Side-chain requirements for a minibinder against a metal-sensitive transcriptional repressor

The site on this metal-sensitive transcriptional repressor from Leptospiraceae posed a problem of mixed chemistry. Its helices presented aliphatic side chains interspersed with lysine, arginine and glutamate, and its C-terminal tail carried two phenylalanines. A binder had to cover nonpolar surface while accommodating the charges beside it.

Target sequence: MNPTKDNNSDLLNRLNRIQGQIEALKKTVQSDELDCLKSMQLLKAATNALKKFGEAYVSKHLAECVKKRGNIHEMEKDLRDVISSSFFL

Starting binder, 74 residues with two helices at the interface: NEDEKRITRELIGEAEAQYERVKRRYEEVARAHERNPGGPVGTILEIQMIEGEFNMFVLRQVLALLREMLAALN

Predicted complex (target, then binder):
Amino acid sequence: MNPTKDNNSDLLNRLNRIQGQIEALKKTVQSDELDCLKSMQLLKAATNALKKFGEAYVSKHLAECVKKRGNIHEMEKDLRDVISSSFFL
Amino acid sequence: NEDEKRITRELIGEAEAQYERVKRRYEEVARAHERNPGGPVGTILEIQMIEGEFNMFVLRQVLALLREMLAALN
């Protein structure tokens, strides 16, 4: 198994699933009848799938992005921005 | 080198504090969800919990990286 190919394929598969979920959500917006529960459940499913994609992406790339910058002085602003933006509204 | 250690420790402290803030808010939302788990309101609370879980995950990843960097400086 090629680990890089497996990771890229997994990320792309997650995005393909999300595209399908967005299409389903669009259909609820196009509908003449309001179905709050159906729309909210589809939103929840898409949100969770995007969270899973984001977790996989951050796991793969965060260290690479920071290591390319070399040292903490160059990375401090970006890391502080990530920390402060990781909040609950 | 001592400046790098200081900055890294400061960032660790900031990330730990932020993690605890997100965790406390997450626990508040979870309690609200226990009170109203069904229907659209329950689903909205579940979406808020998903956001909190992602933020805690990111902060754990940042902490792991910072702790690795601090260990390498010692």

All structures and effects were obtained by computation, and none was measured experimentally. Each round introduced substitutions into the binder and was compared with the reference, the best design up to that point.

Round 1. With Val22→Ala, Gly42→Ala and Gly52→Leu, the binder's predicted hold was neither tighter nor looser. Val22, in the first helix, had rested against target Phe87, and alanine lost this contact. Neither glycine replacement in the second helix engaged the target steadily. The starting design remained the reference.

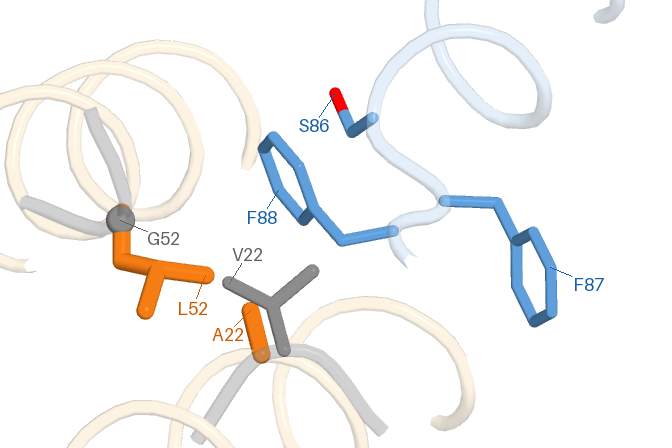
Val22→Ala and Gly52→Leu near target Ser86, Phe87 and Phe88, with old side chains gray, new ones orange and target residues blue. Throughout, dashed lines are the polar contacts of just the one model drawn; the text counts only contacts that most of the models share.

Round 2. For Glu51→Arg, the prediction was no change in affinity. The second-helix glutamate had lain against target Phe88, whereas arginine met Leu89. Binder Arg25 and Tyr26 also lost Phe88, suggesting that the tail tolerated some rearrangement.

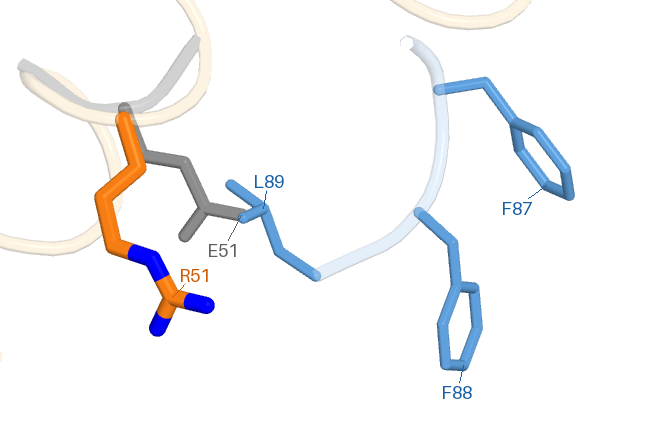
Glu51→Arg beside target Phe87, Phe88 and Leu89.

Round 3. After Leu11→Lys, Gln48→Glu and Leu65→Arg, computed affinity decreased sharply relative to the reference, and no reliable bound arrangement emerged. Leu11 had sat among target Ile72, Glu76, Leu79, Arg80 and Ile83, and Leu65 against Val66, while Gln48 only grazed Phe88. Placing charges at two nonpolar contacts was a plausible cause, although neither was tested alone.

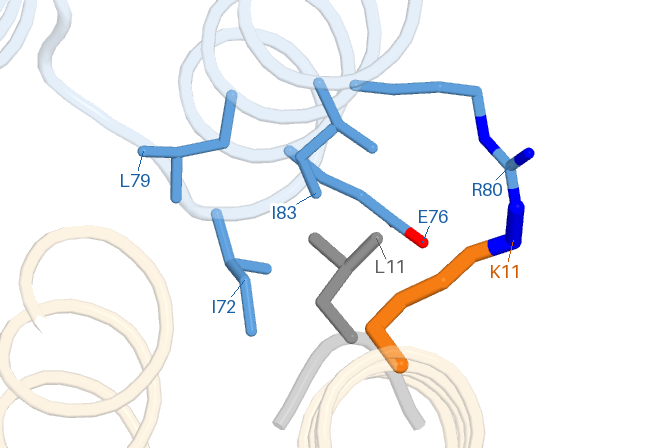
Leu11→Lys among target Ile72, Glu76, Leu79, Arg80 and Ile83.

Round 4. Asp3→Ser, Glu4→Leu and Gln18→Ile, all in the first helix, sent predicted affinity far down. Positions 3 and 4 lost touch with target His73. Ile18 kept target Ile83 and reached Phe87, but could not reproduce glutamine's hydrogen bond to the Ser86 backbone. That bond had also vanished harmlessly in rounds 1 and 2, so its loss alone seemed an insufficient explanation.

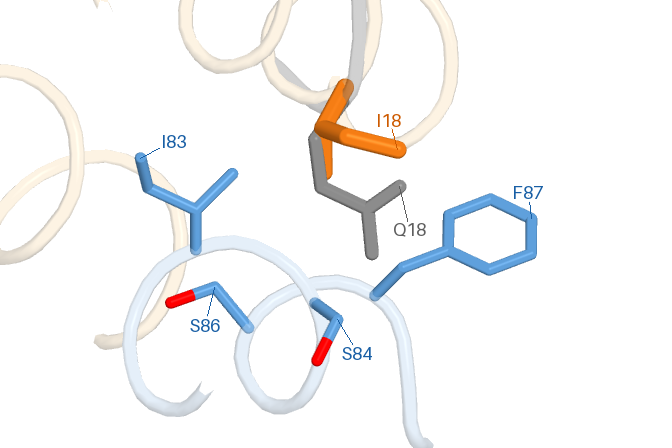
Gln18→Ile near target Ile83, Ser84, Ser86 and Phe87.

Round 5. Following Leu11→Met, modelled binding was essentially unaltered. Methionine retained leucine's target partners except Ile83, and binder Glu10 gained a salt bridge to target Arg80. The position evidently accepted another nonpolar side chain of similar size.

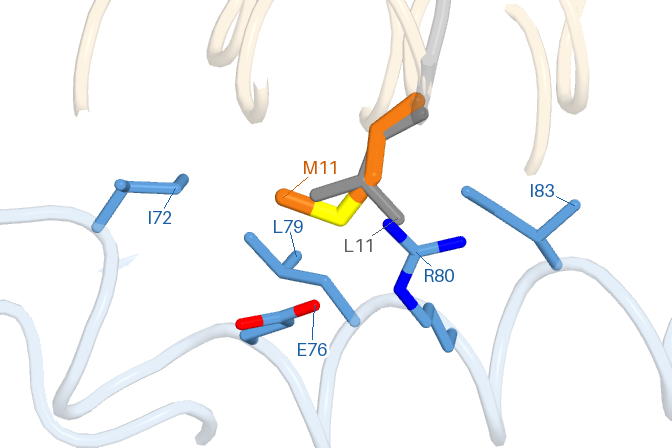
Leu11→Met among target Ile72, Glu76, Leu79, Arg80 and Ile83.

Round 6. Glu53→Gln left the predicted grip about as tight as before. The second-helix glutamate had formed a salt bridge with target Lys51, whereas the neutral amide only brushed Lys51 and Glu55. The pair apparently contributed little, as is common when water competes for both charges.

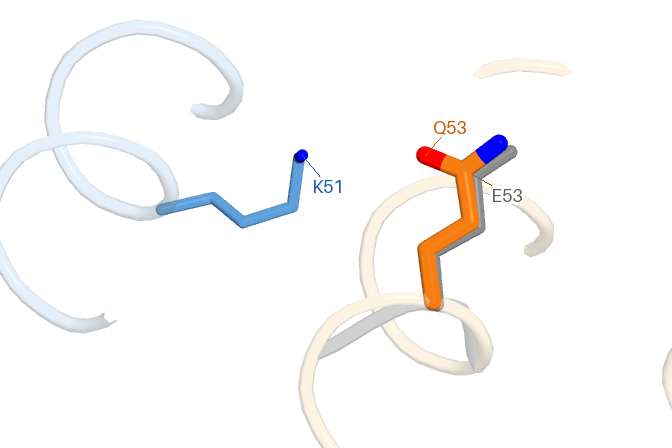
Glu53→Gln beside target Lys51.

Round 7. For Val22→Leu, Ile50→Gln and Asn55→Ile, a large loss of affinity was predicted. Leu22 touched more of the target's tail, but Ile55 lacked asparagine's hydrogen bond to the Phe87 backbone. Ile50 had packed against target Thr47, Asn48 and Lys51; glutamine hydrogen-bonded to Thr47 and lost Lys51. Weaker nonpolar packing there may have contributed, but the three effects could not be separated.

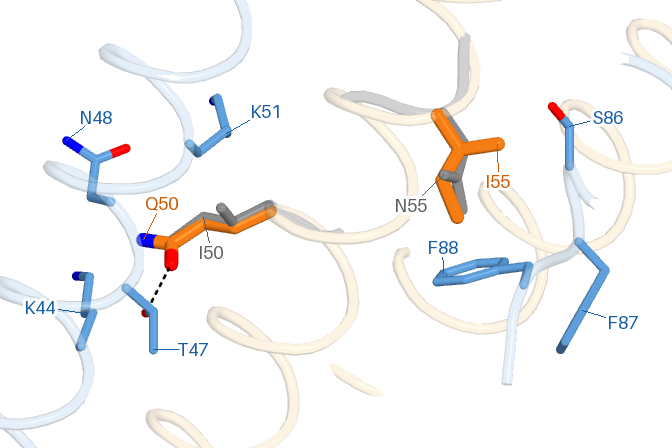
Ile50→Gln and Asn55→Ile with target Thr47, Asn48, Lys51, Ser86 and Phe87.

Round 8. With Glu14→Val, Glu51→Asp and Gln61→His, computed affinity fell below that of the reference. Val14 could not keep the salt bridge to target Arg80, although binder Glu10 formed one instead. Asp51 exchanged target Phe88 for Leu89, hydrogen-bonding to its backbone, and His61 preserved the contact with Val58. These exchanges identified no single cause.

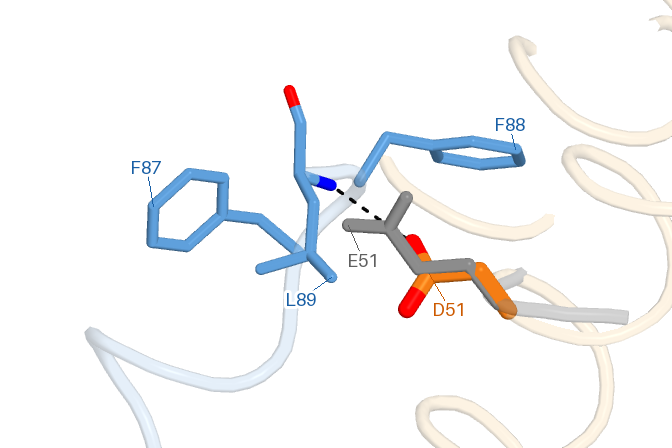
Glu51→Asp beside target Phe87, Phe88 and Leu89.

Round 9. Pro40→Ile moved predicted affinity up. At the start of the second helix, proline had touched target Cys36 and Leu37; isoleucine kept both and added Met40. Its branched hydrocarbon probably covered this nonpolar patch more fully than the compact ring. This design became the reference.

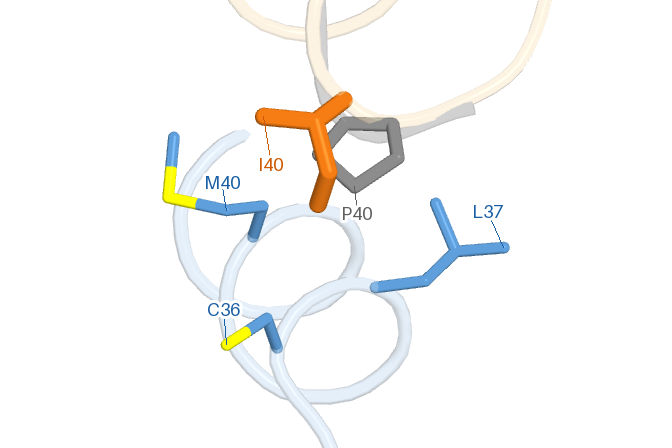
Pro40→Ile against target Cys36, Leu37 and Met40.

Round 10. Following Pro37→Glu, computed binding was little changed. Neither side chain at this loop position made steady contact with the target. Binder Val22, Val29 and Gln48 gained contacts with target Phe88, without evident benefit, and the substitution was not retained.

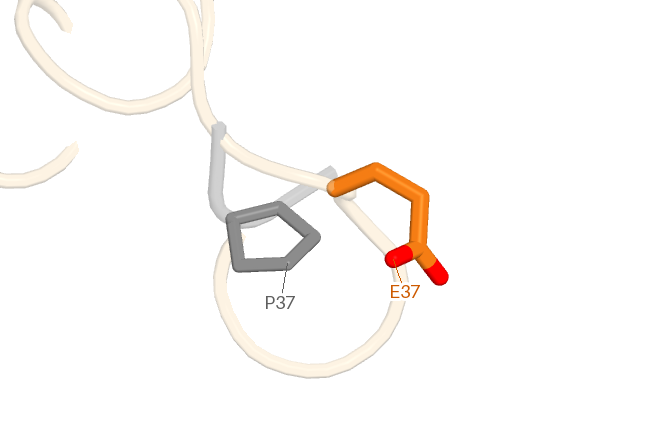
Pro37→Glu, with no target residue close enough to be drawn.

Round 11. Leu11→Ile, Thr43→Ile and Asn55→Pro tightened the predicted hold. Ile11 kept target Ile72, Glu76 and Arg80 but lost Leu79 and Ile83, while Ile43 kept Met40 and Lys44 but gave up a hydrogen bond to Gln41. Pro55 packed against target Ser86 and Phe87, replacing asparagine's hydrogen bond to the Phe87 backbone. Elsewhere, binder Glu10 paired with target Arg80, and Arg25 hydrogen-bonded to the Leu89 backbone. The gain could not be assigned to one substitution, and all three entered the new reference.

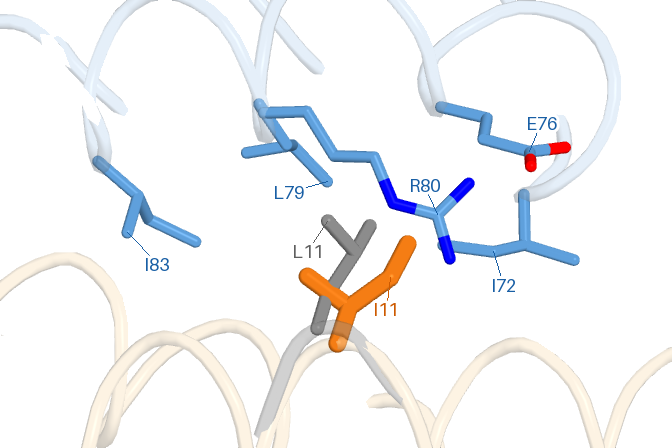
Leu11→Ile among target Ile72, Glu76, Leu79, Arg80 and Ile83.

Round 12. For Phe54→Met, the predicted outcome was a loss of affinity. Midway along the second helix, phenylalanine had covered target Lys51, Gly54, Glu55 and Val58, and methionine no longer reached Val58. Glycine leaves an open patch on a helix, which a broad ring probably filled better than a flexible chain.

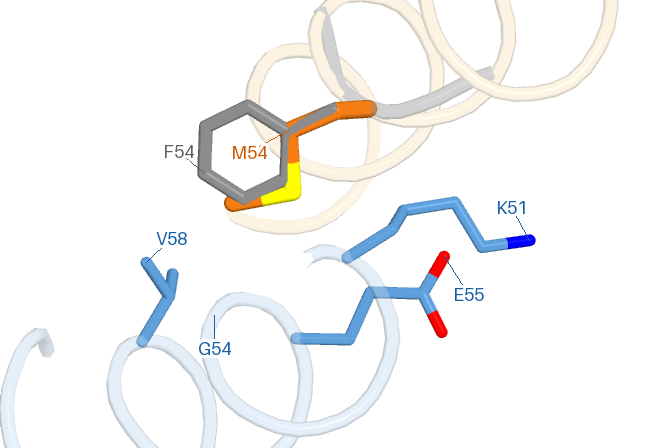
Phe54→Met against target Lys51, Gly54, Glu55 and Val58.

Round 13. After Val62→Ile, modelled affinity was maintained at about the reference level. The longer side chain, late in the second helix, added target Val82 to its contact with Ile83, while binder Arg25 lost Leu89. There appeared to be room for an extra carbon, but no net advantage.

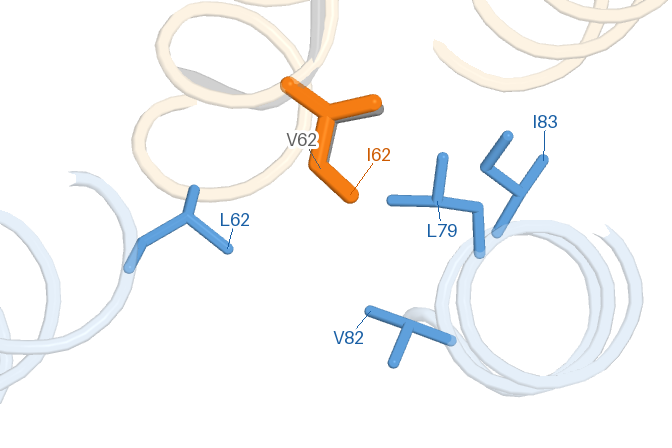
Val62→Ile near target Leu62, Leu79, Val82 and Ile83.

Round 14. Glu53→Lys brought predicted affinity down. The salt bridge to target Lys51 disappeared, and the two lysines scarcely met. Since glutamine had been tolerated here in round 6, repulsion between like charges was a likelier explanation than the missing bridge.

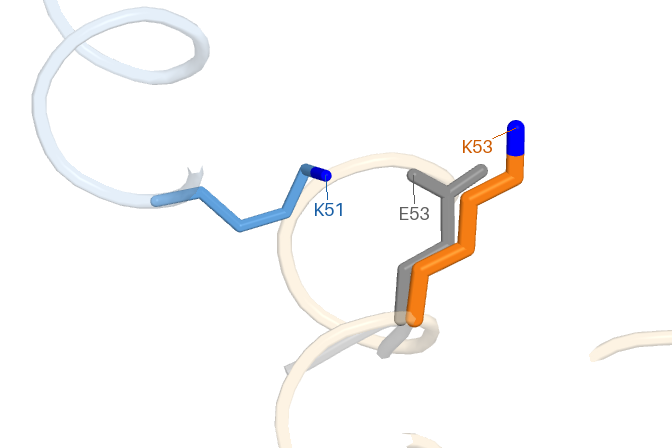
Glu53→Lys beside target Lys51.

Round 15. Following Pro55→Ser, computed binding was reduced. Serine hydrogen-bonded to the backbone of target Phe87, as asparagine had, but lost proline's packing against that residue. Binder Arg25 also lost target Leu89, and Phe54 lost Val58. Proline's rigid ring seemed to suit the tail better than a small hydrogen-bond donor, perhaps also by shaping the binder's helix.

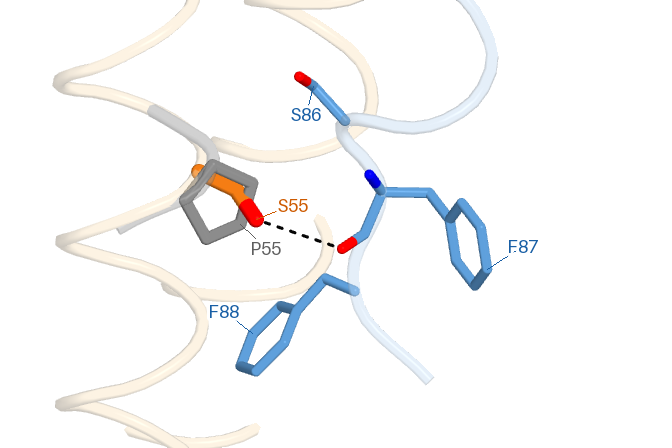
Pro55→Ser beside target Ser86, Phe87 and Phe88.

Round 16. The reversion Ile43→Thr neither tightened nor loosened the predicted hold appreciably. Threonine kept target Met40 and Lys44 and regained contact with Gln41, while binder Ile44 took over from Ile40 against Met40. This suggested that isoleucine at position 43 had contributed little in round 11, although it stayed in the reference.

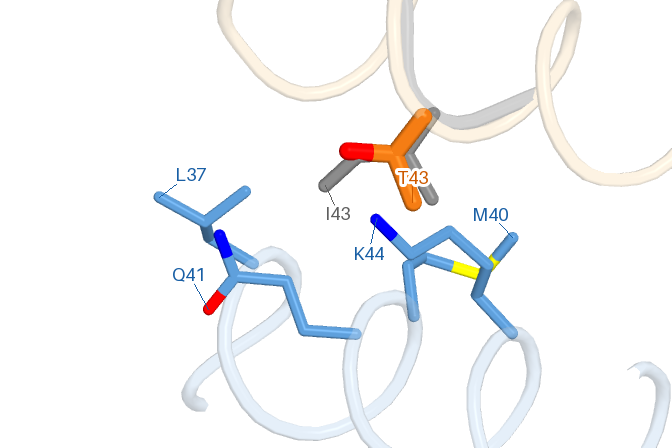
Ile43→Thr near target Leu37, Met40, Gln41 and Lys44.

Round 17. For Ile40→Leu, Ile47→Asp and Val62→Phe, the prediction was a severe loss of affinity. Leu40 kept target Met40 but lost Cys36 and Leu37. Asp47 traded packing against target Leu43 and Lys44 for a hydrogen bond to Thr47, and Phe62 shifted from Ile83 to Leu62, Leu79 and Val82. Lost coverage, a carboxylate in a nonpolar setting and excess bulk were all possible causes.

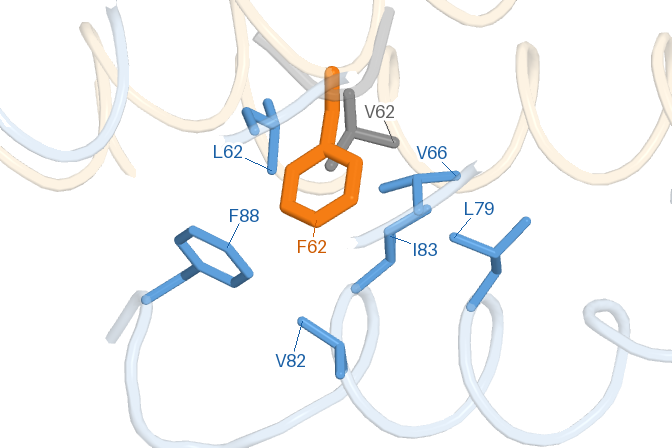
Val62→Phe among target Leu62, Leu79, Val82 and Ile83.

Round 18. With Gln18→Tyr, Tyr26→Ile and Met69→Tyr, computed affinity decreased against the reference. Tyr18 kept target Ile83 and reached Ser84 but lost Ser86, and Ile26 no longer met Phe88. Tyr69 retained target Ile72 and Met75, adding Asn71 and a hydrogen bond to the Ile72 backbone. Binder Arg25 and Val29 also lost Phe88, so broad disengagement from the tail may have outweighed those additions.

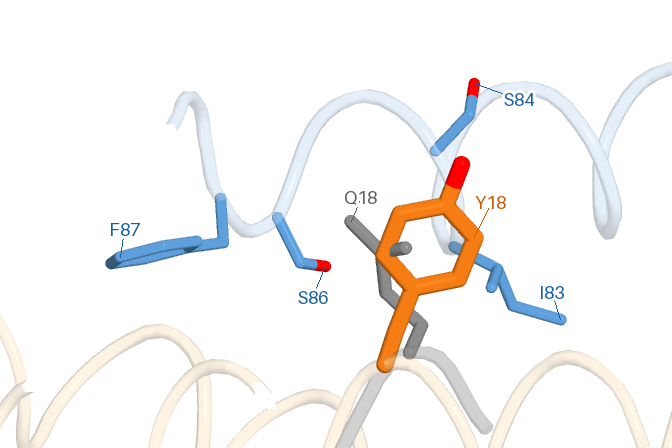
Gln18→Tyr near target Ile83, Ser84, Ser86 and Phe87.

Round 19. Ile11→Tyr, Phe57→His and Val62→Ile lowered predicted affinity. Tyr11 hydrogen-bonded to target Glu76 and Arg80 but lost Ile72, and binder Glu10 lost its bridge to Arg80. His57 gave up packing against target Val58 while hydrogen-bonding to Ser59 and the Glu55 backbone. Ile62 again added Val82 and had been neutral alone, which pointed to the other two substitutions: their hydrogen bonds apparently did not repay the lost contacts.

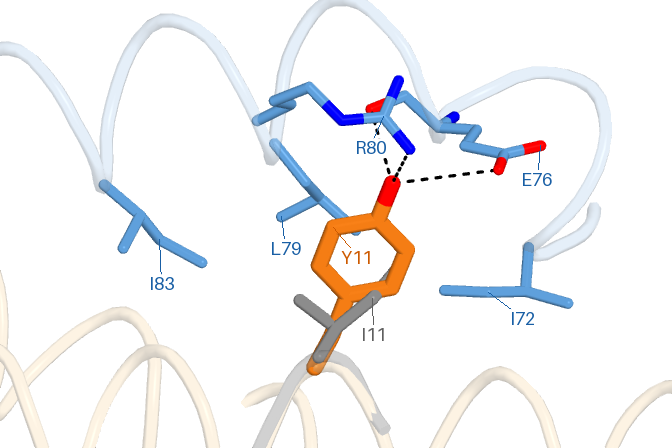
Ile11→Tyr among target Ile72, Glu76, Leu79, Arg80 and Ile83.

The best design was that of round 11, carrying Leu11→Ile, Pro40→Ile, Thr43→Ile and Asn55→Pro. Its interface was modelled with confidence, and it was predicted to bind more tightly than the starting design.

Final sequence: NEDEKRITREIIGEAEAQYERVKRRYEEVARAHERNPGGIVGIILEIQMIEGEFPMFVLRQVLALLREMLAALN

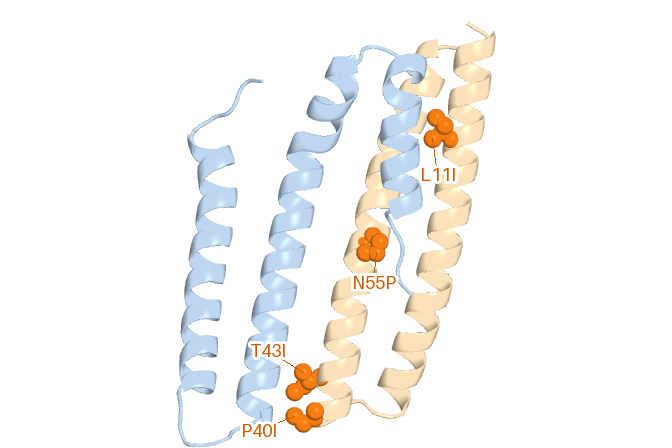
The final complex, with the target pale blue, the binder pale orange and side chains differing from the start as orange spheres.

Overall, the predictions favored well-fitted nonpolar contacts over additional hydrogen bonds. Single substitutions gave the clearest evidence, supporting binder Ile40 against target Cys36, Leu37 and Met40, the aromatic Phe54 over target Gly54 and Val58, and Pro55 rather than serine beside target Ser86 and Phe87. Binder position 11 suited a medium-sized nonpolar residue near target Ile72, position 62 accepted valine or isoleucine, and position 43 accepted threonine or isoleucine. Opposite target Lys51, position 53 could be glutamate or glutamine, but lysine was disfavored.

Combined substitutions argued more tentatively for keeping binder Ile47, Ile50, Phe57 and Leu65 nonpolar, Glu14 paired with target Arg80, and Gln18 and Tyr26 along the tail. On the same evidence, the changes to avoid were charges at nonpolar contacts, large rings at positions 11, 18 and 62, and hydrogen bonds gained at the expense of packing.